# Minibinder substitutions against a pentacotripeptide-repeat region

The binder covered a mostly helical surface on the pentacotripeptide-repeat region of a PRORP domain-containing protein from commelinids. Nonpolar side chains formed the middle of this surface, with charged residues around them and a loop at one edge. All structures and binding effects described here were computed, and only experiments could confirm them.

Target sequence: MEKAGQEVDVHTYGVLVRALCMEGNMKDARKLFHSMGEKGVKPSNVIYDMMIYGYGRERSSYKALKLIMEMRQKNLVPNSASYGLTIRVLCKDDKCQEAEALLDDMVRAGLQTSESICQALLDAKARLRGSTDVSFV

Starting design, an 80-residue minibinder: SNNSSKSRLDRLFDKAVKKLGLPPEEVKENKPQFKKMLKSASSNDVSFDEEYRKLSPEFRKFLRALAKVLIEDNDDDDDN

Computed backbone of the complex, before any changes:
């Protein structure tokens, strides 16, 4: 019987990705995350959620959103904190359509929403409606 | 007691020495803490952030070097 020796497993990648995210080094975290996929090492929910957290902290709302959608395509469900942070950053960036679609996905995934998430979306929608109303006569 | 985990880590550590020029003494000194961190991360994800903030700057630099080795393994294929 032949041993299929793997040099690095999901735990090793997990520690290193999380370390890079804690330092805010999202460029290297993304490269390492991509490397684990190329080596056939499946990312865990924890690694995805940490990447989403790192992107949310640097206000990279579209990168965080992309990772959530990737998780969902793979039948993985982000934690509530990942959804909430991403929705709030999208709202701060005036990306209401994306924030609303993400909130809908959160509900479809069976997760409870919070007052703060809903309020952030309502506030962003109200601000855009005021802006859009001026432009039409 | 996980001999297979040690064997995989030894290959990573060897690459850090050979490709990035880390001193073998530095790698040898940091191995036990890294192995402990792998076991801790497996059983208690909540404590990772607290444990990370307590790490020395030197150990955090060691972690970055290991990450760089793994990133550059894919890049090495570009030259070959």
């Amino acid at each position: 019987m032949e041993k299929a020796g793997q040099e690095v497993d999901v735990h090793t990648y997990g520690v290193l990705v999380r370390a890079l995210c804690m330092e805010g080094n999202m460029k290297d975290a993304r490269k390492l995350f991509h490397s684990m996929g190329e080596k056939g090492v499946k990312p865990s929910n924890v690694i995805y959620d940490m990447m989403i957290y790192g992107y949310g902290r640097e206000r990279s709302s579209y990168k965080a959103l992309k990772l959530i959608m990737e998780m969902r395509q793979k039948n993985l469900v982000p934690n509530s904190a990942s959804y909430g942070l991403t929705i709030r950053v999208l709202c701060k960036d005036d990306k209401c359509q994306e924030a609303e679609a993400l909130l809908d996905d959160m509900v479809r995934a069976g997760l409870q929403t919070s007052e703060s998430i809903c309020q952030a979306l309502l506030d962003a929608k109200a601000r855009l409606r005021g802006s859009t109303d001026v432009s039409f006569v | 007691s996980n001999n297979s985990s040690k064997s995989r880590l030894d290959r990573l550590f060897d690459k850090a020495v050979k490709k990035l020029g880390l001193p073998p003494e530095e790698v040898k000194e940091n191995k036990p803490q890294f192995k402990k961190m792998l076991k801790s991360a497996s059983s208690n994800d909540v404590s990772f952030d607290e444990e990370y903030r307590k790490l020395s700057p030197e150990f955090r630099k060691f972690l970055r070097a290991l990450a760089k080795v793994l990133i550059e393994d894919n890049d090495d294929d570009d030259d070959n």

In the starting model, binder helix 1 touched target V8, and helix 2 lay against H11, T12, V15 and L16. Helix 3 covered the target around R18 and M22, while helix 4 ran across L16, L20 and L32. Each trial made one substitution in the working design, meaning the best design up to that point, and was compared with it.

## 1. N74S

N74S left predicted binding essentially unchanged. Binder N74, in the loop after helix 4, had no stable contact with the target. Serine rested against target S35 and hydrogen-bonded to E38. Elsewhere, binder L9 formed a backbone hydrogen bond with target Q6, while binder D49 lost its salt bridge to target R18. These exchanges brought no net advantage, and the starting design was retained.

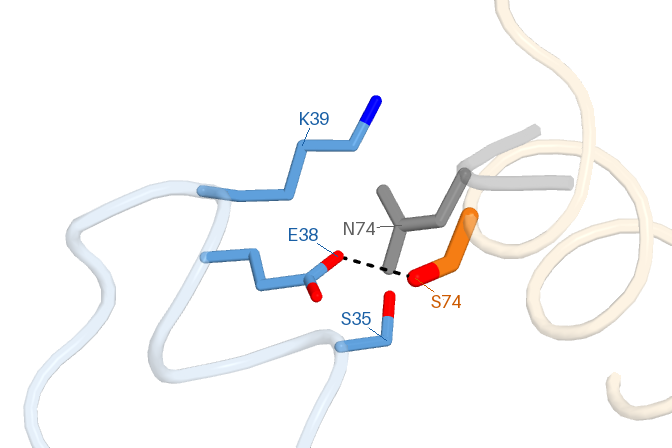
N74S beside target S35, E38 and K39, with the old side chain in gray, the new one in orange and target residues in blue. These views use one predicted model apiece and draw its polar contacts as dashes; the text counts only contacts that most of the models share.

## 2. Y52W

With Y52W, the modelled binding scored about level with the working design. The tyrosine, on binder helix 3, had lain against target A19, M22 and E23 and hydrogen-bonded to E23. The larger tryptophan touched R18 and A19 instead. Binder S42 gained contact with target H11, and the salt bridge from binder D45 to target R18 disappeared. The site apparently tolerated a different aromatic ring, but Y52 was kept.

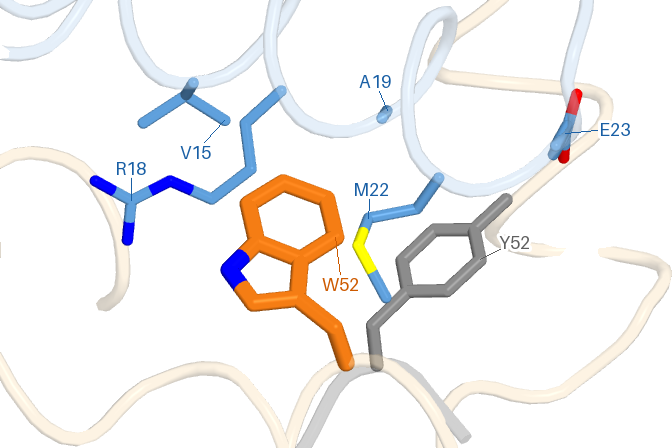
Y52W with target V15, R18, A19, M22 and E23.

## 3. L66I

L66I was computed to be neutral for binding. Leucine and isoleucine at this position on binder helix 4 both packed against target L16. The two are equal in size and similarly nonpolar, which probably made them interchangeable here. The salt bridge between binder D49 and target R18 was again absent, at no evident cost. The substitution was not adopted.

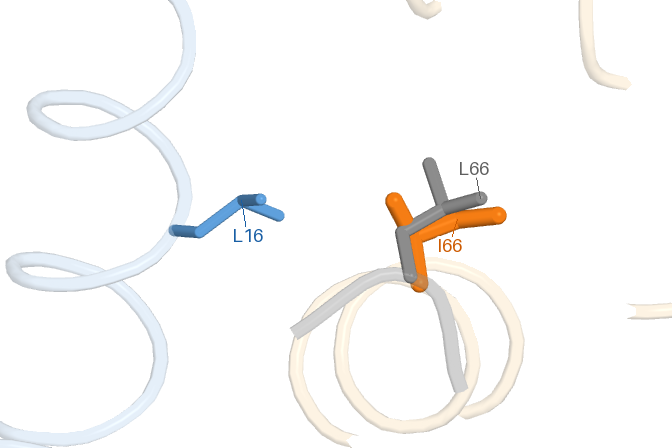
L66I next to target L16.

## 4. K6N

Predicted binding was improved by K6N. Neither lysine nor asparagine at this position on binder helix 1 made a lasting contact with the target. The only gain was nearby, where binder L12 settled against V8 in the target's loop. Removing a positive charge may have altered how the helix sat, but the contacts did not establish a cause. The K6N variant became the working design.

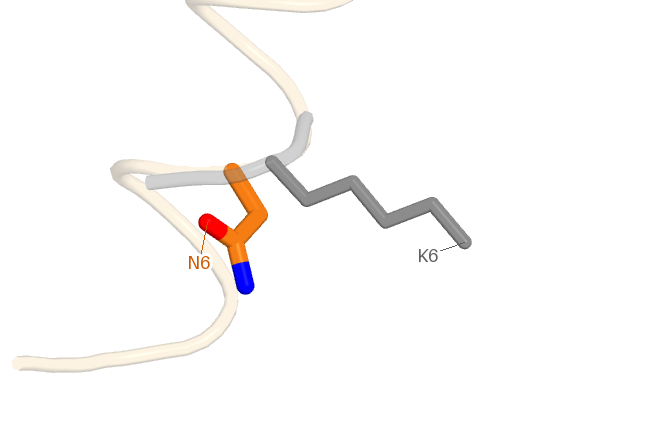
K6N, with no target residue near enough to be shown.

## 5. A67K

A67K was predicted to weaken binding severely. The alanine, on binder helix 4, had sat against target L20. Lysine still touched L20 and added a salt bridge to target D28, but binder F34 lost contact with target L16 and binder R64 no longer packed against target E23. A long, charged side chain probably fitted poorly in this close, nonpolar space and disturbed the surrounding packing by more than a salt bridge could repay. A67 was retained.

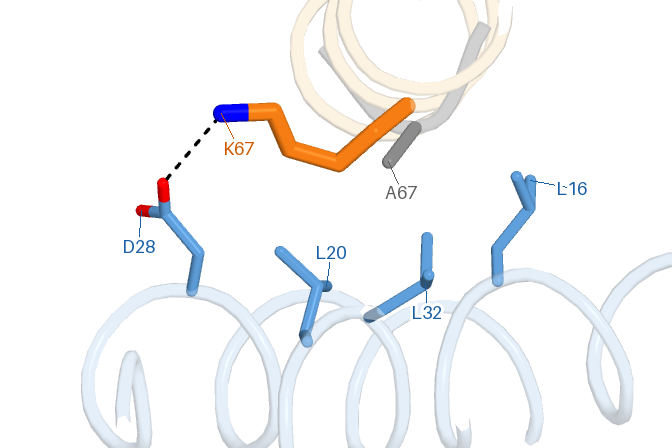
A67K among target L16, L20, D28 and L32.

## 6. V46E

Substituting binder V46 with glutamate had no appreciable effect on predicted binding. Neither side chain at this helix 3 position engaged the target consistently, and the other contacts held. The added negative charge seemed to fall outside the interface. The working design stayed as it was.

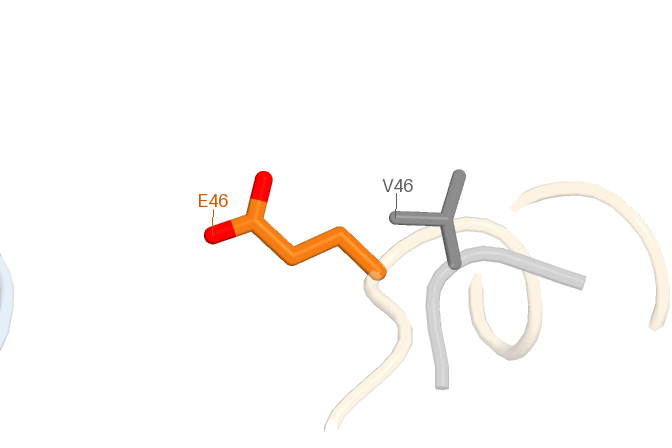
Binder V46E, with no target residue close enough to draw.

## 7. Y52F

Y52F was predicted neither to boost nor to diminish binding. Phenylalanine preserved the packing against target A19, M22 and E23 but, lacking a hydroxyl, could not hydrogen-bond to E23. Binder R8 gained contact with target E7, while the binder lost D45's salt bridge to target R18 and F48's contact with target V15. As with tryptophan, the hydrogen bond to E23 appeared dispensable. Tyrosine remained in place.

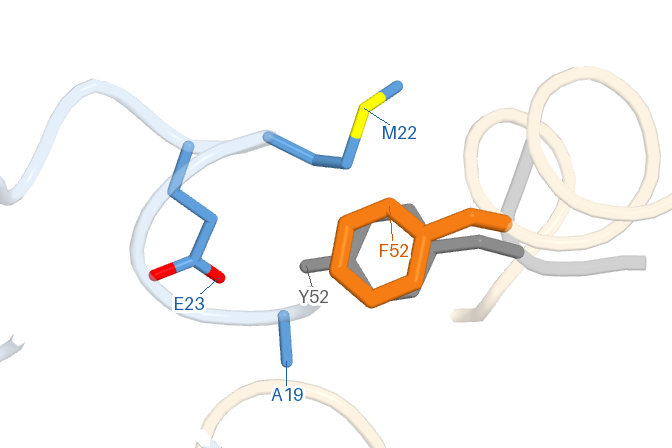
Y52F against target A19, M22 and E23.

## 8. F34Y

F34Y was computed to be unfavorable for binding. The phenylalanine on binder helix 2 had packed against target T12 and L16, whereas tyrosine held no consistent contact. Binder M37 also came away from target V15, L38 from target T12, and L12 from target V8. New salt bridges, from binder K68 to target D28 and binder D77 to target K39, did not make up the difference.

Burying a hydroxyl without a hydrogen-bond partner is costly, which may explain why so small an addition loosened this largely nonpolar patch. The substitution was discarded.

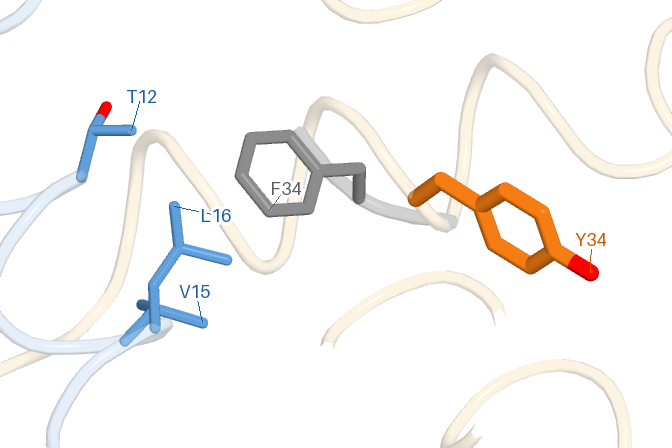
F34Y with target T12, V15 and L16.

## 9. F48W

Predicted binding was about the same after F48W. On binder helix 3, phenylalanine had touched target V15 and R18. Tryptophan left V15, spread across target R18, M22, D49, M50 and Y53, and formed a hydrogen bond with R18 that involved the backbone. The charge pairs also shifted: target R18 exchanged binder D45 for binder E51, and binder D49 paired with target R57. A larger ring was evidently accommodated, although its wider reach gave no computed benefit. F48 was kept.

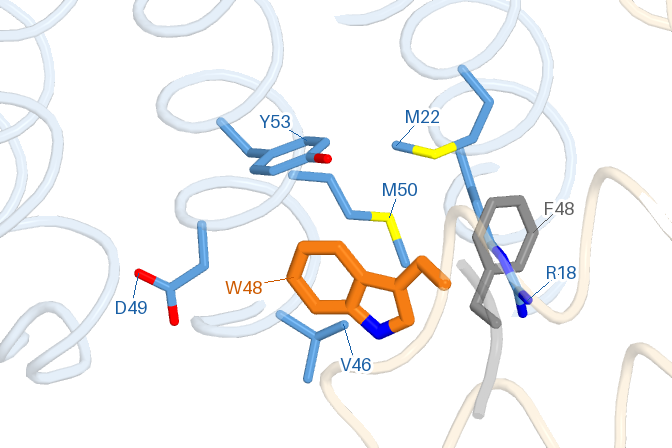
F48W, with the old binder laid onto the new pose, beside target R18, M22, V46, D49, M50 and Y53.

## 10. D49R

Binder D49R was predicted to strengthen binding. The aspartate, on helix 3, had formed a salt bridge with target R18 and touched M22. Arginine gave up that bridge, kept M22 and extended to target M50 and Y53. Binder A41 and S43, in the preceding loop, now made backbone hydrogen bonds with target R18, and A41 also touched target H11. Binder L38 lost its contact with target V15.

Arginine's long chain and flat end group can lie against methionine and aromatic side chains. That packing, together with the new partners for R18, plausibly outweighed the lost charge pair. D49R joined K6N in the working design.

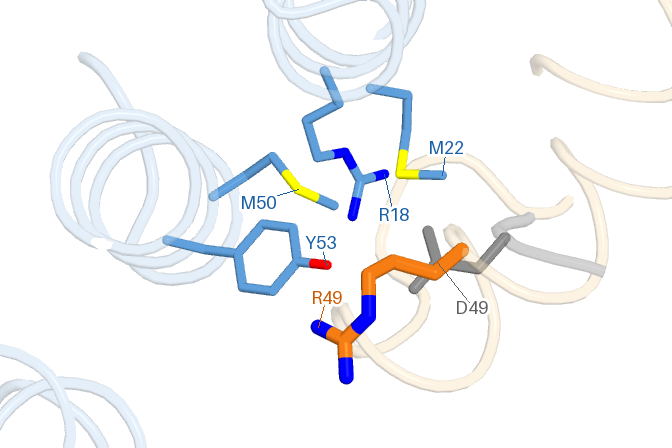
Binder D49R with target R18, M22, M50 and Y53.

## 11. N74Q

N74Q made no clear difference to predicted binding. The asparagine in the binder's loop only grazed target S35 and K39, and the longer glutamine rested more firmly on S35. Together with the serine result, this suggested that modest contacts at this edge contributed little. The substitution was not carried forward.

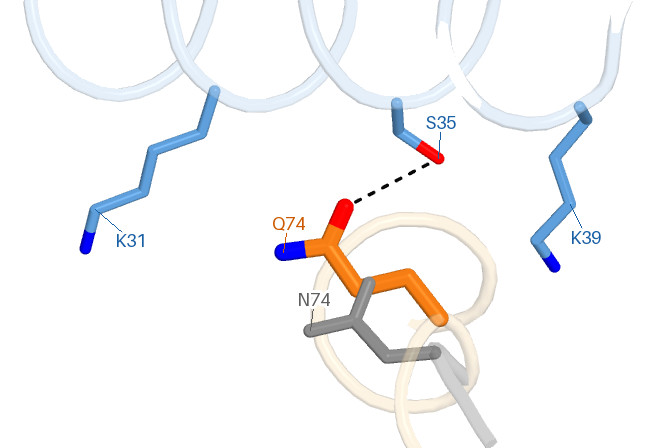
N74Q near target K31, S35 and K39.

## 12. V46E

Binder V46E, now tested alongside D49R, again left predicted binding unchanged. Valine and glutamate both stayed clear of stable contact with the target. The new arginine on the same helix had apparently not made this position sensitive to charge, and valine was retained.

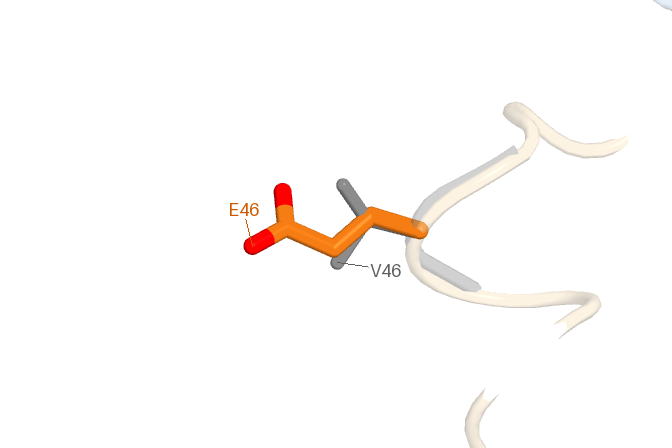
Binder V46E, with no target residue within drawing range.

## 13. Y52F

Y52F, repeated with D49R present, scored on a par with the working design for predicted binding. The ring still covered target A19, M22 and E23, and this time the hydrogen bond to E23 was the only loss. This cleaner comparison supported the inference that the hydroxyl added little. The working design kept Y52.

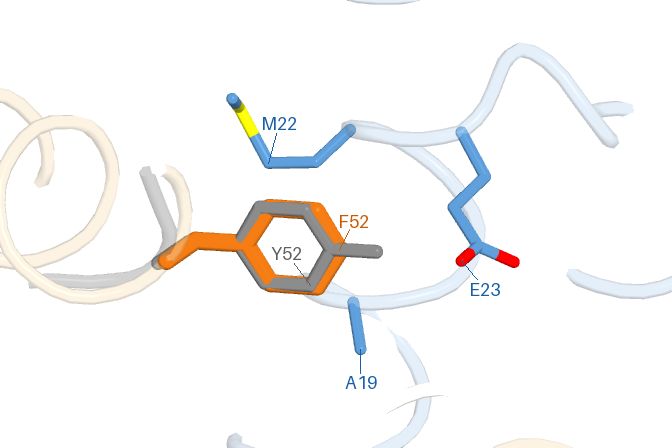
Y52F alongside target A19, M22 and E23.

## 14. R64V

Computed binding held steady with R64V. The arginine on binder helix 4 had packed against target E23 and formed a salt bridge with it. The short, nonpolar valine touched target L20 instead. Binder K68 gained contact with target D28, and binder N74 hydrogen-bonded to target Y13 and S35. Either the salt bridge was worth little or these gains offset its loss. R64 was retained.

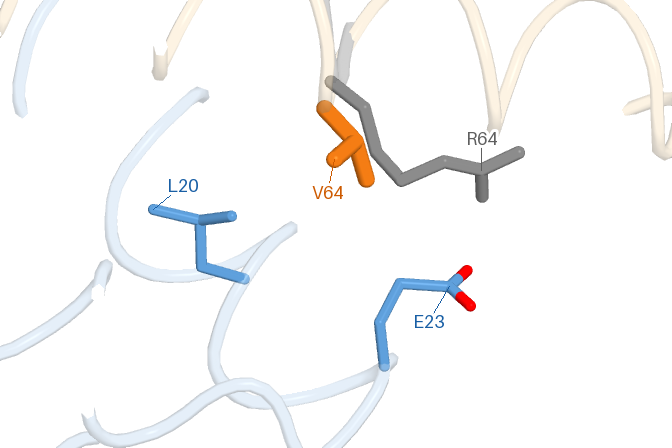
R64V with target L20 and E23.

## 15. S43T

S43T produced no meaningful shift in predicted binding. The serine, in the binder loop before helix 3, had made a backbone hydrogen bond with target R18. Threonine lost this bond and only brushed target V46, while binder L38 regained contact with target V15. The loop's bond at this position thus appeared replaceable. The substitution was not adopted.

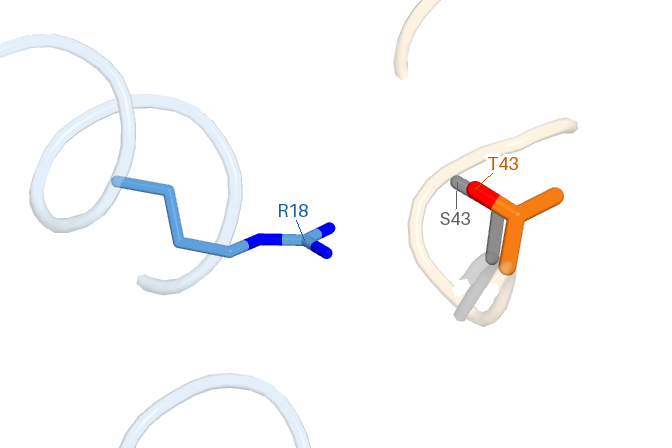
S43T near target R18.

## 16. F48L

F48L reduced predicted binding. In the working design, binder F48 lay against target V15, R18, A19, M22 and M50. Leucine reached only R18. The adjacent binder loop also let go, with A41 leaving target H11 and both A41 and S43 losing their hydrogen bonds to target R18. Since tryptophan had been tolerated earlier, the site probably needed a broad aromatic side chain, and a smaller nonpolar one did not fill it. F48 was kept.

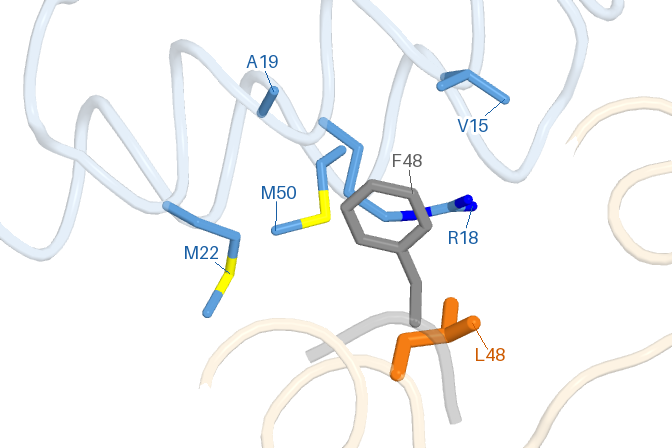
F48L among target V15, R18, A19, M22 and M50.

## Final design and target preferences

The best design carried K6N and D49R. Its predicted binding was far better than that of the starting design, and its interface was modelled with confidence.

Final sequence: SNNSSNSRLDRLFDKAVKKLGLPPEEVKENKPQFKKMLKSASSNDVSFREEYRKLSPEFRKFLRALAKVLIEDNDDDDDN

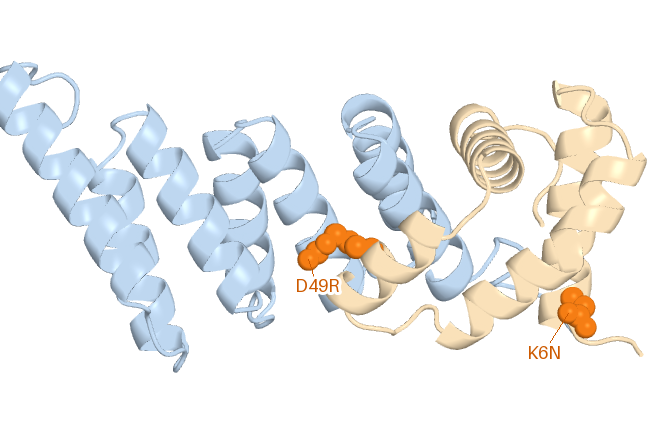
The final complex, with the target in pale blue, the binder in pale orange and the side chains that differ from the start as orange spheres.

The predictions favored close, nonpolar packing over target V15, L16, A19 and L20. On the binder, this meant phenylalanine at 34, a small residue such as alanine at 67, and leucine or isoleucine at 66. Binder L12, M37, L38, L63, L70 and I71 extended this packing, although they were not varied. Around target M22, M50 and Y53, the predictions favored a large aromatic residue at binder position 48 and arginine over aspartate at 49. Any of the aromatic rings tried served at 52. Asparagine was preferred to lysine at binder position 6, for reasons the contacts left unclear.

Binder positions 43, 46, 64 and 74 tolerated the substitutions tried, and added salt bridges did not rescue variants whose packing was disturbed. The changes predicted to be worth avoiding were a hydroxyl on the ring at binder position 34, a smaller aliphatic side chain at 48 and, above all, a long, charged residue at 67.